# Tuning a nanobody against a GNAT acetyltransferase

The target is a GNAT family acetyltransferase from Limosilactobacillus.

Target sequence: MLSFRRATPNDLPRIVTIYNSAVPSHDITDDEMPITVDSRQEWLNHFNDRFPIWVVISDSTIIGWCSLGQFYPHQAYQFSAEISIYLASDTQGRGYGKQILNFIDQQITDNLDIKTVIAYVYENNLPSQKLFQKCGYQQCGVLPQISIIDGELRTLKIFVKHFNL

Starting nanobody, numbered sequentially along the chain: QVQLQESGGGLVQAGGSLRLSCAASGTDFRVYLMGWYRQAPGKERELVAGIYRNGLLIYADSVKGRFTISRDNAKNTVYLQMNSLKPEDTAVYYCAVILKSEYGEHALIAYWGQGTQVTVSS

Modelled complex:
Amino acid sequence: MLSFRRATPNDLPRIVTIYNSAVPSHDITDDEMPITVDSRQEWLNHFNDRFPIWVVISDSTIIGWCSLGQFYPHQAYQFSAEISIYLASDTQGRGYGKQILNFIDQQITDNLDIKTVIAYVYENNLPSQKLFQKCGYQQCGVLPQISIIDGELRTLKIFVKHFNL
Amino acid sequence: QVQLQESGGGLVQAGGSLRLSCAASGTDFRVYLMGWYRQAPGKERELVAGIYRNGLLIYADSVKGRFTISRDNAKNTVYLQMNSLKPEDTAVYYCAVILKSEYGEHALIAYWGQGTQVTVSS
Repeated sequence: MLSFRRATPNDLPRIVTIYNSAVPSHDITDDEMPITVDSRQEWLNHFNDRFPIWVVISDSTIIGWCSLGQFYPHQAYQFSAEISIYLASDTQGRGYGKQILNFIDQQITDNLDIKTVIAYVYENNLPSQKLFQKCGYQQCGVLPQISIIDGELRTLKIFVKHFNL
Repeated sequence: QVQLQESGGGLVQAGGSLRLSCAASGTDFRVYLMGWYRQAPGKERELVAGIYRNGLLIYADSVKGRFTISRDNAKNTVYLQMNSLKPEDTAVYYCAVILKSEYGEHALIAYWGQGTQVTVSS
């Protein structure tokens, strides 16, 4: 059974460790190098009660994190969020992704003033694409060959889900 | 709001040259990528050439050595010099300006030009 709580600054080292476990794959993040805790201090400060970040807990251990970040700092996007979901590599394939998305859907429905949720997924990350689609997200766009990772061009797909209309 | 003004397309004989330009206007911003994509009938839109924020230049393999991308940062304008044009280069060419917000993880917003037709006759 997963539990969720709001992330605190003390969680940042673990958040960074989990994020960096995805960097070598180059199909989950657009960073080529591991990030540091110091580089993410200001990033963490952008989350708040309207646009939260949570840690994902199993058996008293933080195994992941998830977030709804403000999409863009402009009034036209005040109800739009980018979703991010990260799981430690040894916890994948256990249905946790769906549980996290269900938790986020419930938070949006009950507690948050968010109408549009946007997910970015690399074209070669088929498991994440299938997960979002099964949870009611629809592909609405593509950024072809937008990034270079290990000398290869990568395409980023855009998925959207609407809430509280 | 970013607005894109494309120019320079048209009809040209194989072996000829064209120069595309795209001026971006709107609020001041840090661009993640400025560049050119193209789409031939029945094909997916593909990258032709781009300039990343860090100055890295990228070219599709099919245009390397023939096309040159450049940027005038003072005018916020990107240029594509297309030399030794081939019938295979026939497509609608789209200027792209892609912004990245510091707020989200990716937070990429793409602005596309309306497209300009390039037709290369044999």

Nothing here is measured in a lab: the structures and the outcomes are all computed predictions.

## 1. Tyr52 to Phe and Tyr103 to His

Following Tyr52 to Phe in CDR2 and Tyr103 to His in CDR3, predicted binding is essentially unaltered. Phe52 lacks the hydroxyl that bonded to the backbone of target Ile146, and rests against that residue and Thr29 instead. His103 leaves target Gln70 but stays against His46 and Pro73, adding a hydrogen bond to His46. These trades may balance out. The starting design remains the reference, the best so far.

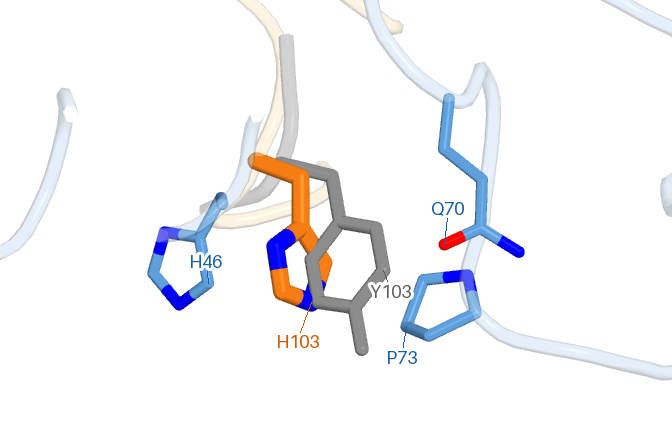
Tyr103 to His, with the old side chain gray, the new one orange, and target His46, Gln70 and Pro73 blue. Dashes in these pictures mark polar contacts in a single prediction; the text goes by what most predictions agree on, which may be fewer bonds.

## 2. Ser101 to Ile

Relative to the reference, Ser101 to Ile makes the nanobody a far poorer predicted binder. This CDR3 serine lies against target Tyr72. A bulky, branched side chain may not fit there, but the mutant cannot be placed reliably on the target, so the cause is uncertain.

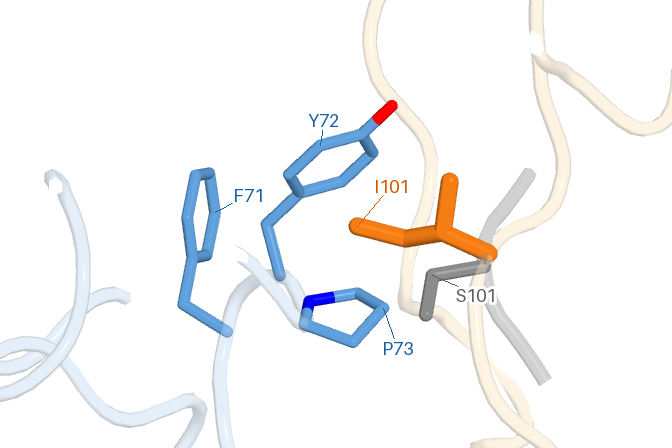
Ser101 to Ile beside target Phe71, Tyr72 and Pro73.

## 3. His106 to Leu

The His106 to Leu mutant shows reduced binding in the prediction. Leucine keeps this CDR3 position's backbone hydrogen bond to target Glu82 and still touches Tyr120, but cannot reproduce histidine's side-chain bond to Glu82. Binder Glu105 also loses its bonds to target Ser84 and Tyr86. A purely hydrophobic residue may suit this polar neighborhood poorly.

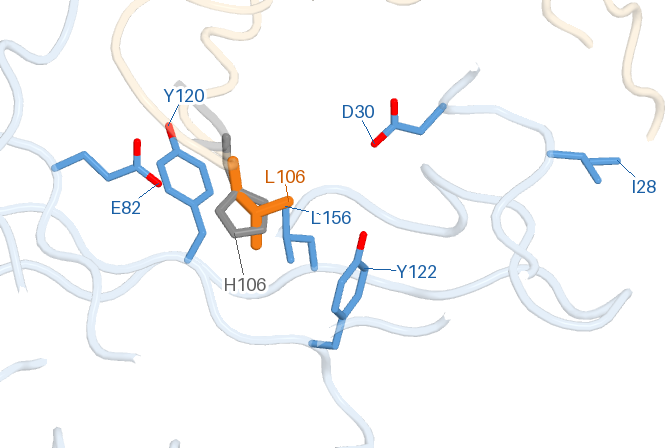
His106 to Leu among target Glu82, Tyr120, Tyr122 and Leu156.

## 4. Gly104 to Ala

Computationally, the nanobody carrying Gly104 to Ala binds more favorably than the reference. Both residues only graze target Glu82, so direct contact explains little. Alanine may instead restrict the flexible CDR3 backbone. Binder Glu105 no longer sits near the like-charged target Glu82, and binder Tyr32 gains hydrogen bonds to target Thr29 and Ser147, although binder Tyr103 leaves target Gln70 and Pro73. This mutant becomes the reference.

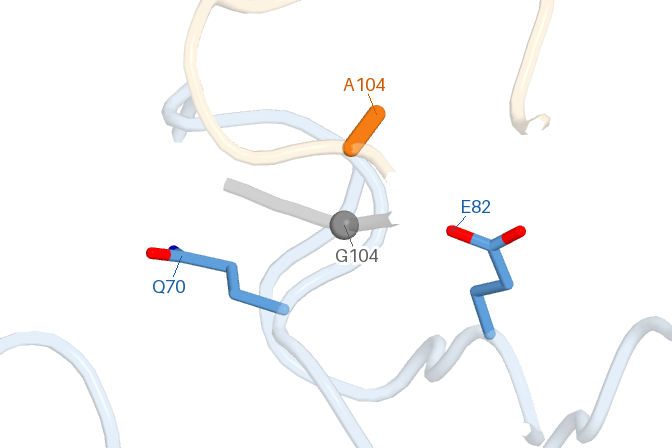
Gly104 to Ala near target Gln70 and Glu82.

## 5. Tyr103 to Phe

If Tyr103 to Phe goes ahead, the mutant is expected to match the reference. Either ring lies against Glu42, Trp43 and His46 in a helical part of the target, and Phe103 adds a backbone hydrogen bond to Trp43. The hydroxyl appears dispensable here, but with no gain, the reference keeps tyrosine.

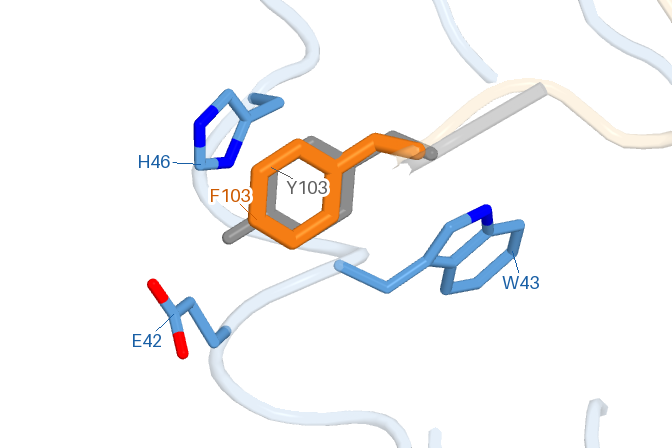
Tyr103 to Phe beside target Glu42, Trp43 and His46.

## 6. His106 to Gln

The predicted effect of His106 to Gln on binding is favorable. Glutamine retains the backbone bond to target Glu82 and the contact with Tyr120, while letting go of Tyr122. Next door, binder Glu105 swaps target Tyr19 for Trp43, and binder Arg53 loses a salt bridge to target Asp30.

The contacts offer no obvious reason for the gain, though the contrast with leucine suggests that polarity helps here. Gln106 joins Ala104 in the reference.

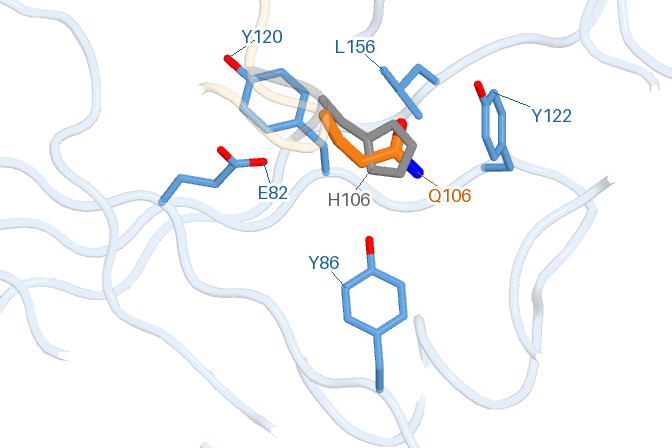
His106 to Gln among target Glu82, Tyr120 and Tyr122.

## 7. Leu99 to Ile

Following Leu99 to Ile in CDR3, modelled binding is about the same. Isoleucine settles against target Tyr72, which leucine only brushes, while binder Tyr103 loses touch with target Glu42. Closer packing at one spot need not improve the whole interface, and Leu99 stays.

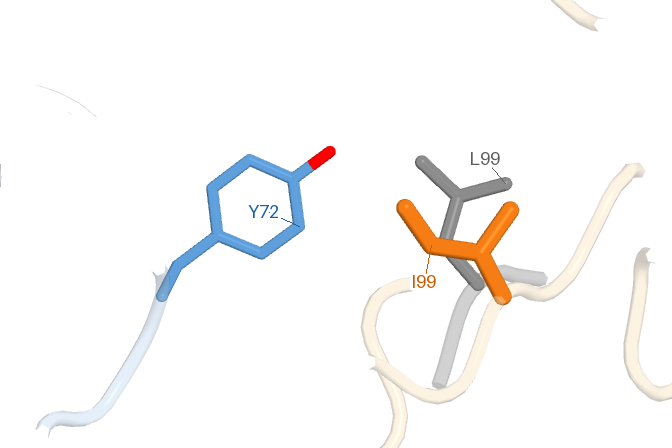
Leu99 to Ile next to target Tyr72.

## 8. Ala104 to Pro

Compared with the reference, Ala104 to Pro yields a much poorer predicted binder. Proline, like alanine, hardly meets the target, yet the nanobody shifts position. Binder Glu105 loses its hydrogen bonds to target Trp43 and Glu82, and framework Leu47 parts from target Leu153. Proline's ring may force a backbone shape that this loop cannot accommodate.

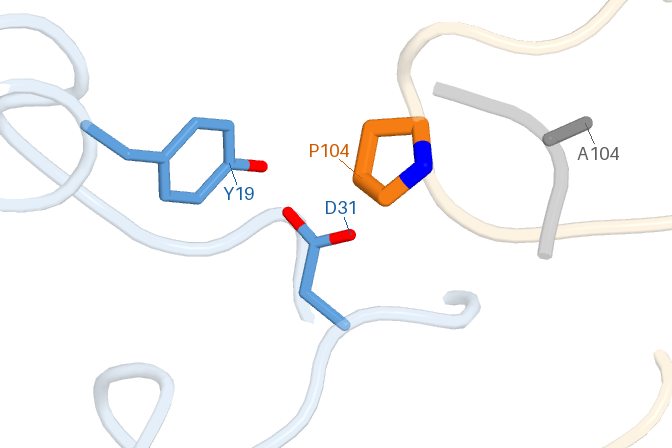
Ala104 to Pro near target Tyr19 and Asp31, with the old binder laid onto the new pose.

## 9. Tyr103 to Ser and Gln106 to Leu

The mutant combining Tyr103 to Ser and Gln106 to Leu shows sharply reduced predicted binding. Serine removes the ring that lay against target Glu42, Trp43 and His46, and leucine removes a polar group near target Glu82 and Tyr120. No dependable model of the complex emerges, so the new contacts are unknown and the blame cannot be divided.

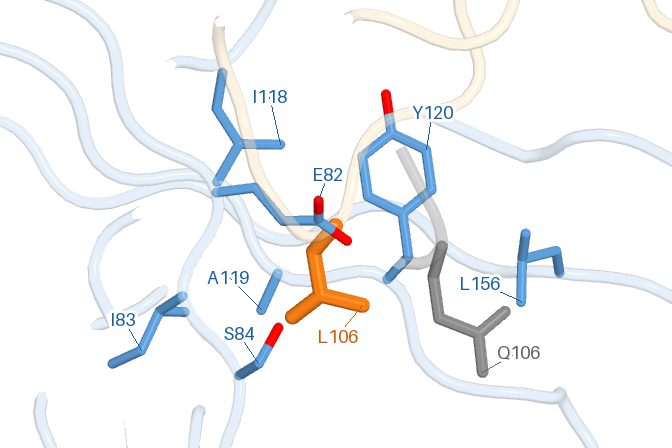
Gln106 to Leu near target Glu82, Ser84 and Tyr120, with the mutant laid onto the earlier design's pose.

## 10. Leu108 to Ile

In the computation, the nanobody carrying Leu108 to Ile binds far less favorably than the reference. This CDR3 residue keeps its backbone bond to target Tyr120 and its contact with Leu143, and even adds packing against Tyr120. Binder Glu105 loses packing with target Trp43, but the contacts hardly explain so large a drop. Branching closer to the backbone may strain the loop.

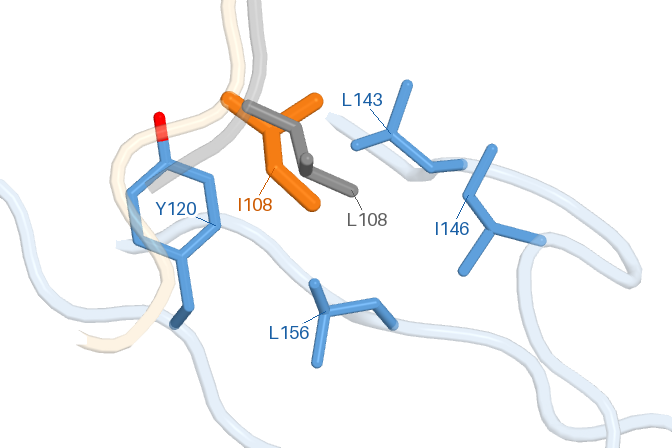
Leu108 to Ile among target Tyr120, Leu143, Ile146 and Leu156.

## 11. Tyr52 to Leu

If Tyr52 to Leu is made, the reference is expected to remain the better binder. Leucine still reaches target Thr29, but gives up the contact with Ile148 and the hydrogen bond to the Ile146 backbone. Phenylalanine also lacked that bond and was tolerated in the first mutant, albeit alongside another substitution, so the missing ring is the likelier cause.

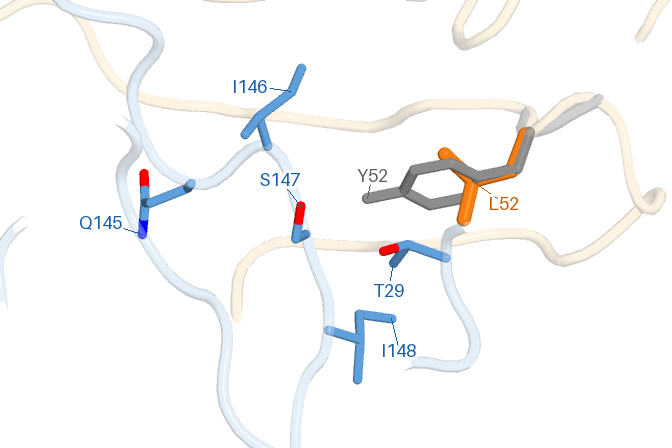
Tyr52 to Leu beside target Thr29, Ile146 and Ile148.

## 12. Phe29 to Asp and Glu105 to Val

The joint effect of Phe29 to Asp and Glu105 to Val on predicted binding is favorable. Position 29, in CDR1, makes no lasting target contact in either form. Val105 gives up glutamate's salt bridge to target Arg40 and hydrogen bond to Trp43, but nestles against target Trp43, Trp65, Ser84 and Tyr86 and keeps the backbone bond to Glu82. Binder Arg30 also gains contact with target Tyr72.

The largely aromatic pocket plausibly prefers a compact hydrophobic group to a charge, though neither substitution is tested alone. Both enter the reference.

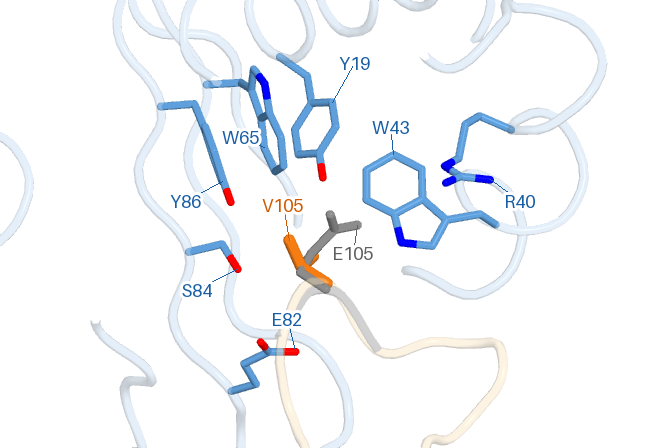
Glu105 to Val among target Arg40, Trp43, Trp65, Glu82, Ser84 and Tyr86.

## 13. Tyr52 to Ser and Leu108 to Trp

Following Tyr52 to Ser and Leu108 to Trp, predicted binding is greatly reduced. Ser52 loses the bond to target Ile146 and finds no steady partner, while nearby binder Leu56 and Ile58 part from target Ile28 and Leu153, respectively. Trp108 keeps leucine's contacts and also reaches target Leu156. The visible losses are in CDR2, but tryptophan's bulk could contribute too.

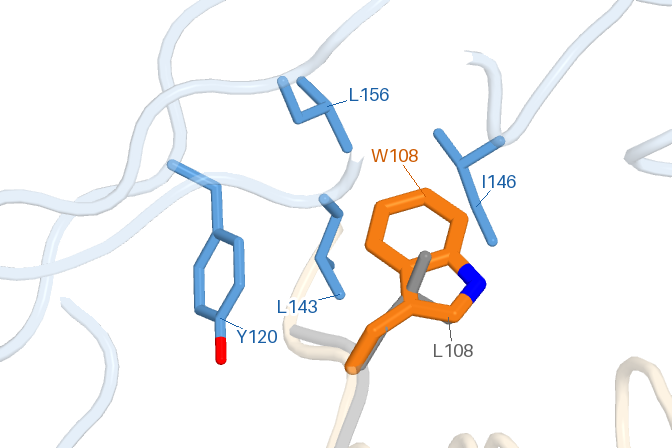
Leu108 to Trp among target Tyr120, Leu143, Ile146 and Leu156.

## 14. Ile58 to Leu

Computationally, the nanobody carrying Ile58 to Leu binds comparably to the reference. Either CDR2 side chain covers target Ile148 and Leu153, suggesting that this patch cares more about hydrophobic character than exact branching. The reference keeps Ile58.

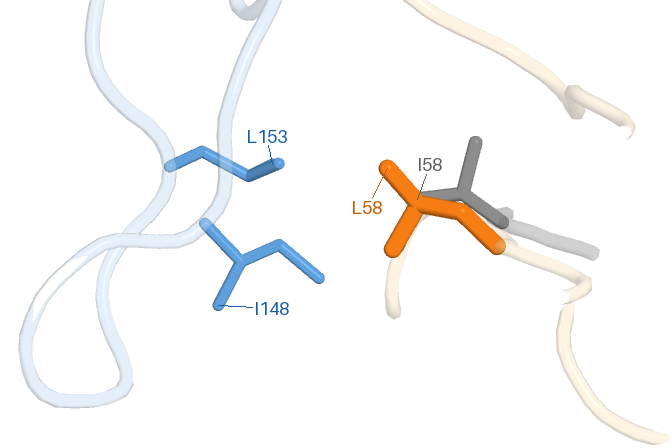
Ile58 to Leu beside target Ile148 and Leu153.

## 15. Asp28 to Glu and Tyr103 to Leu

If Asp28 to Glu and Tyr103 to Leu go ahead together, the reference is predicted to be the better binder by far. In CDR1, Glu28 loses aspartate's faint contact with target Tyr72. Leu103 still touches target His46 and Pro73 but lacks tyrosine's hydrogen bonds to Trp43 and His46. The nanobody shifts, and its Leu99 comes away from target Tyr72. This pair alone cannot show which substitution is responsible.

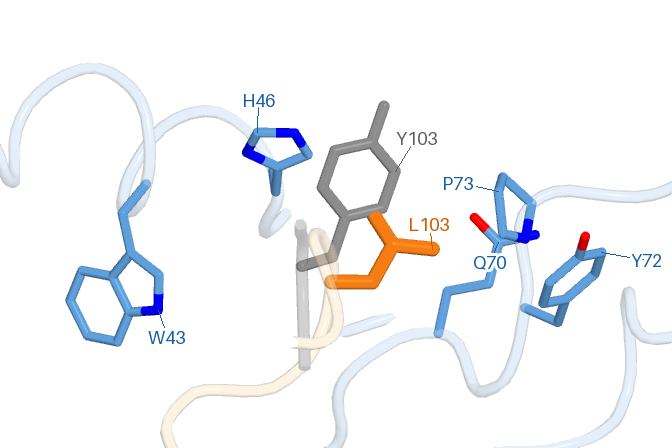
Tyr103 to Leu near target Trp43, His46 and Pro73.

## 16. Asp28 to Glu

The effect of Asp28 to Glu alone on predicted binding is neutral. The glancing contact with target Tyr72 disappears again, at no apparent cost. That points to Tyr103 to Leu as the main cause of the previous drop, and fits a preference for an aromatic ring at binder position 103. Asp28 stays.

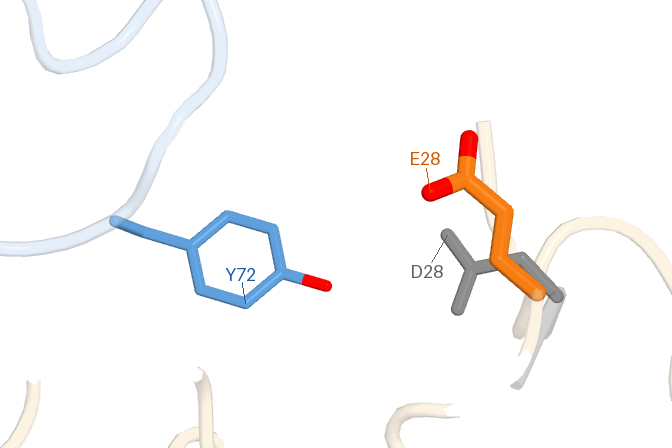
Asp28 to Glu near target Tyr72.

## What this target wants from a binder

The best design is mutant 12, which carries Phe29 to Asp, Gly104 to Ala, Glu105 to Val and His106 to Gln. It is predicted to bind far better than the starting nanobody, and its interface is modelled with confidence.

Final sequence: QVQLQESGGGLVQAGGSLRLSCAASGTDDRVYLMGWYRQAPGKERELVAGIYRNGLLIYADSVKGRFTISRDNAKNTVYLQMNSLKPEDTAVYYCAVILKSEYAVQALIAYWGQGTQVTVSS

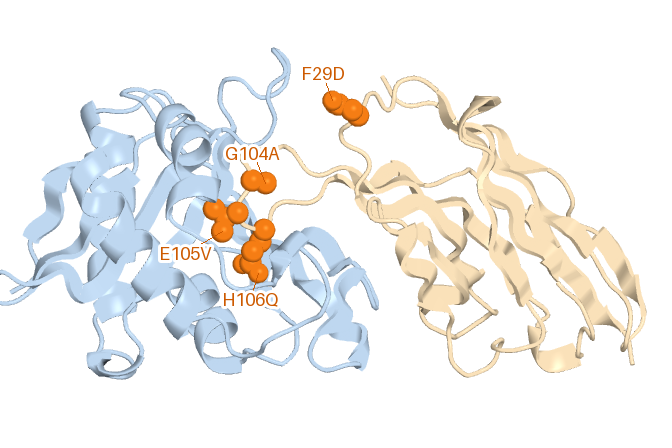
The final complex, with the target pale blue, the binder pale orange and the side chains that differ from the start as orange spheres.

The predictions favor an interface carried by CDR3, where the backbone of residues 105 to 107 bonds to target Glu82 and that of Leu108 to target Tyr120. Along this loop they favor an aromatic ring at 103, alanine at 104, polar glutamine at 106 and leucine at 108. Valine at 105 appears to suit the target's aromatic pocket, though its gain comes paired with binder Asp29.

A second patch involves target residues 144 to 148 and Leu153, met by framework Tyr37 and Leu47 and by CDR2. Here the predictions favor an aromatic residue at binder position 52 and accept either isoleucine or leucine at 58.

They argue against isoleucine at binder positions 101 and 108, proline at 104, leucine at 106, and removing the ring at 52 or 103. Hydrophobic side chains seem to help only where their shape fits both the target and the loop that carries them.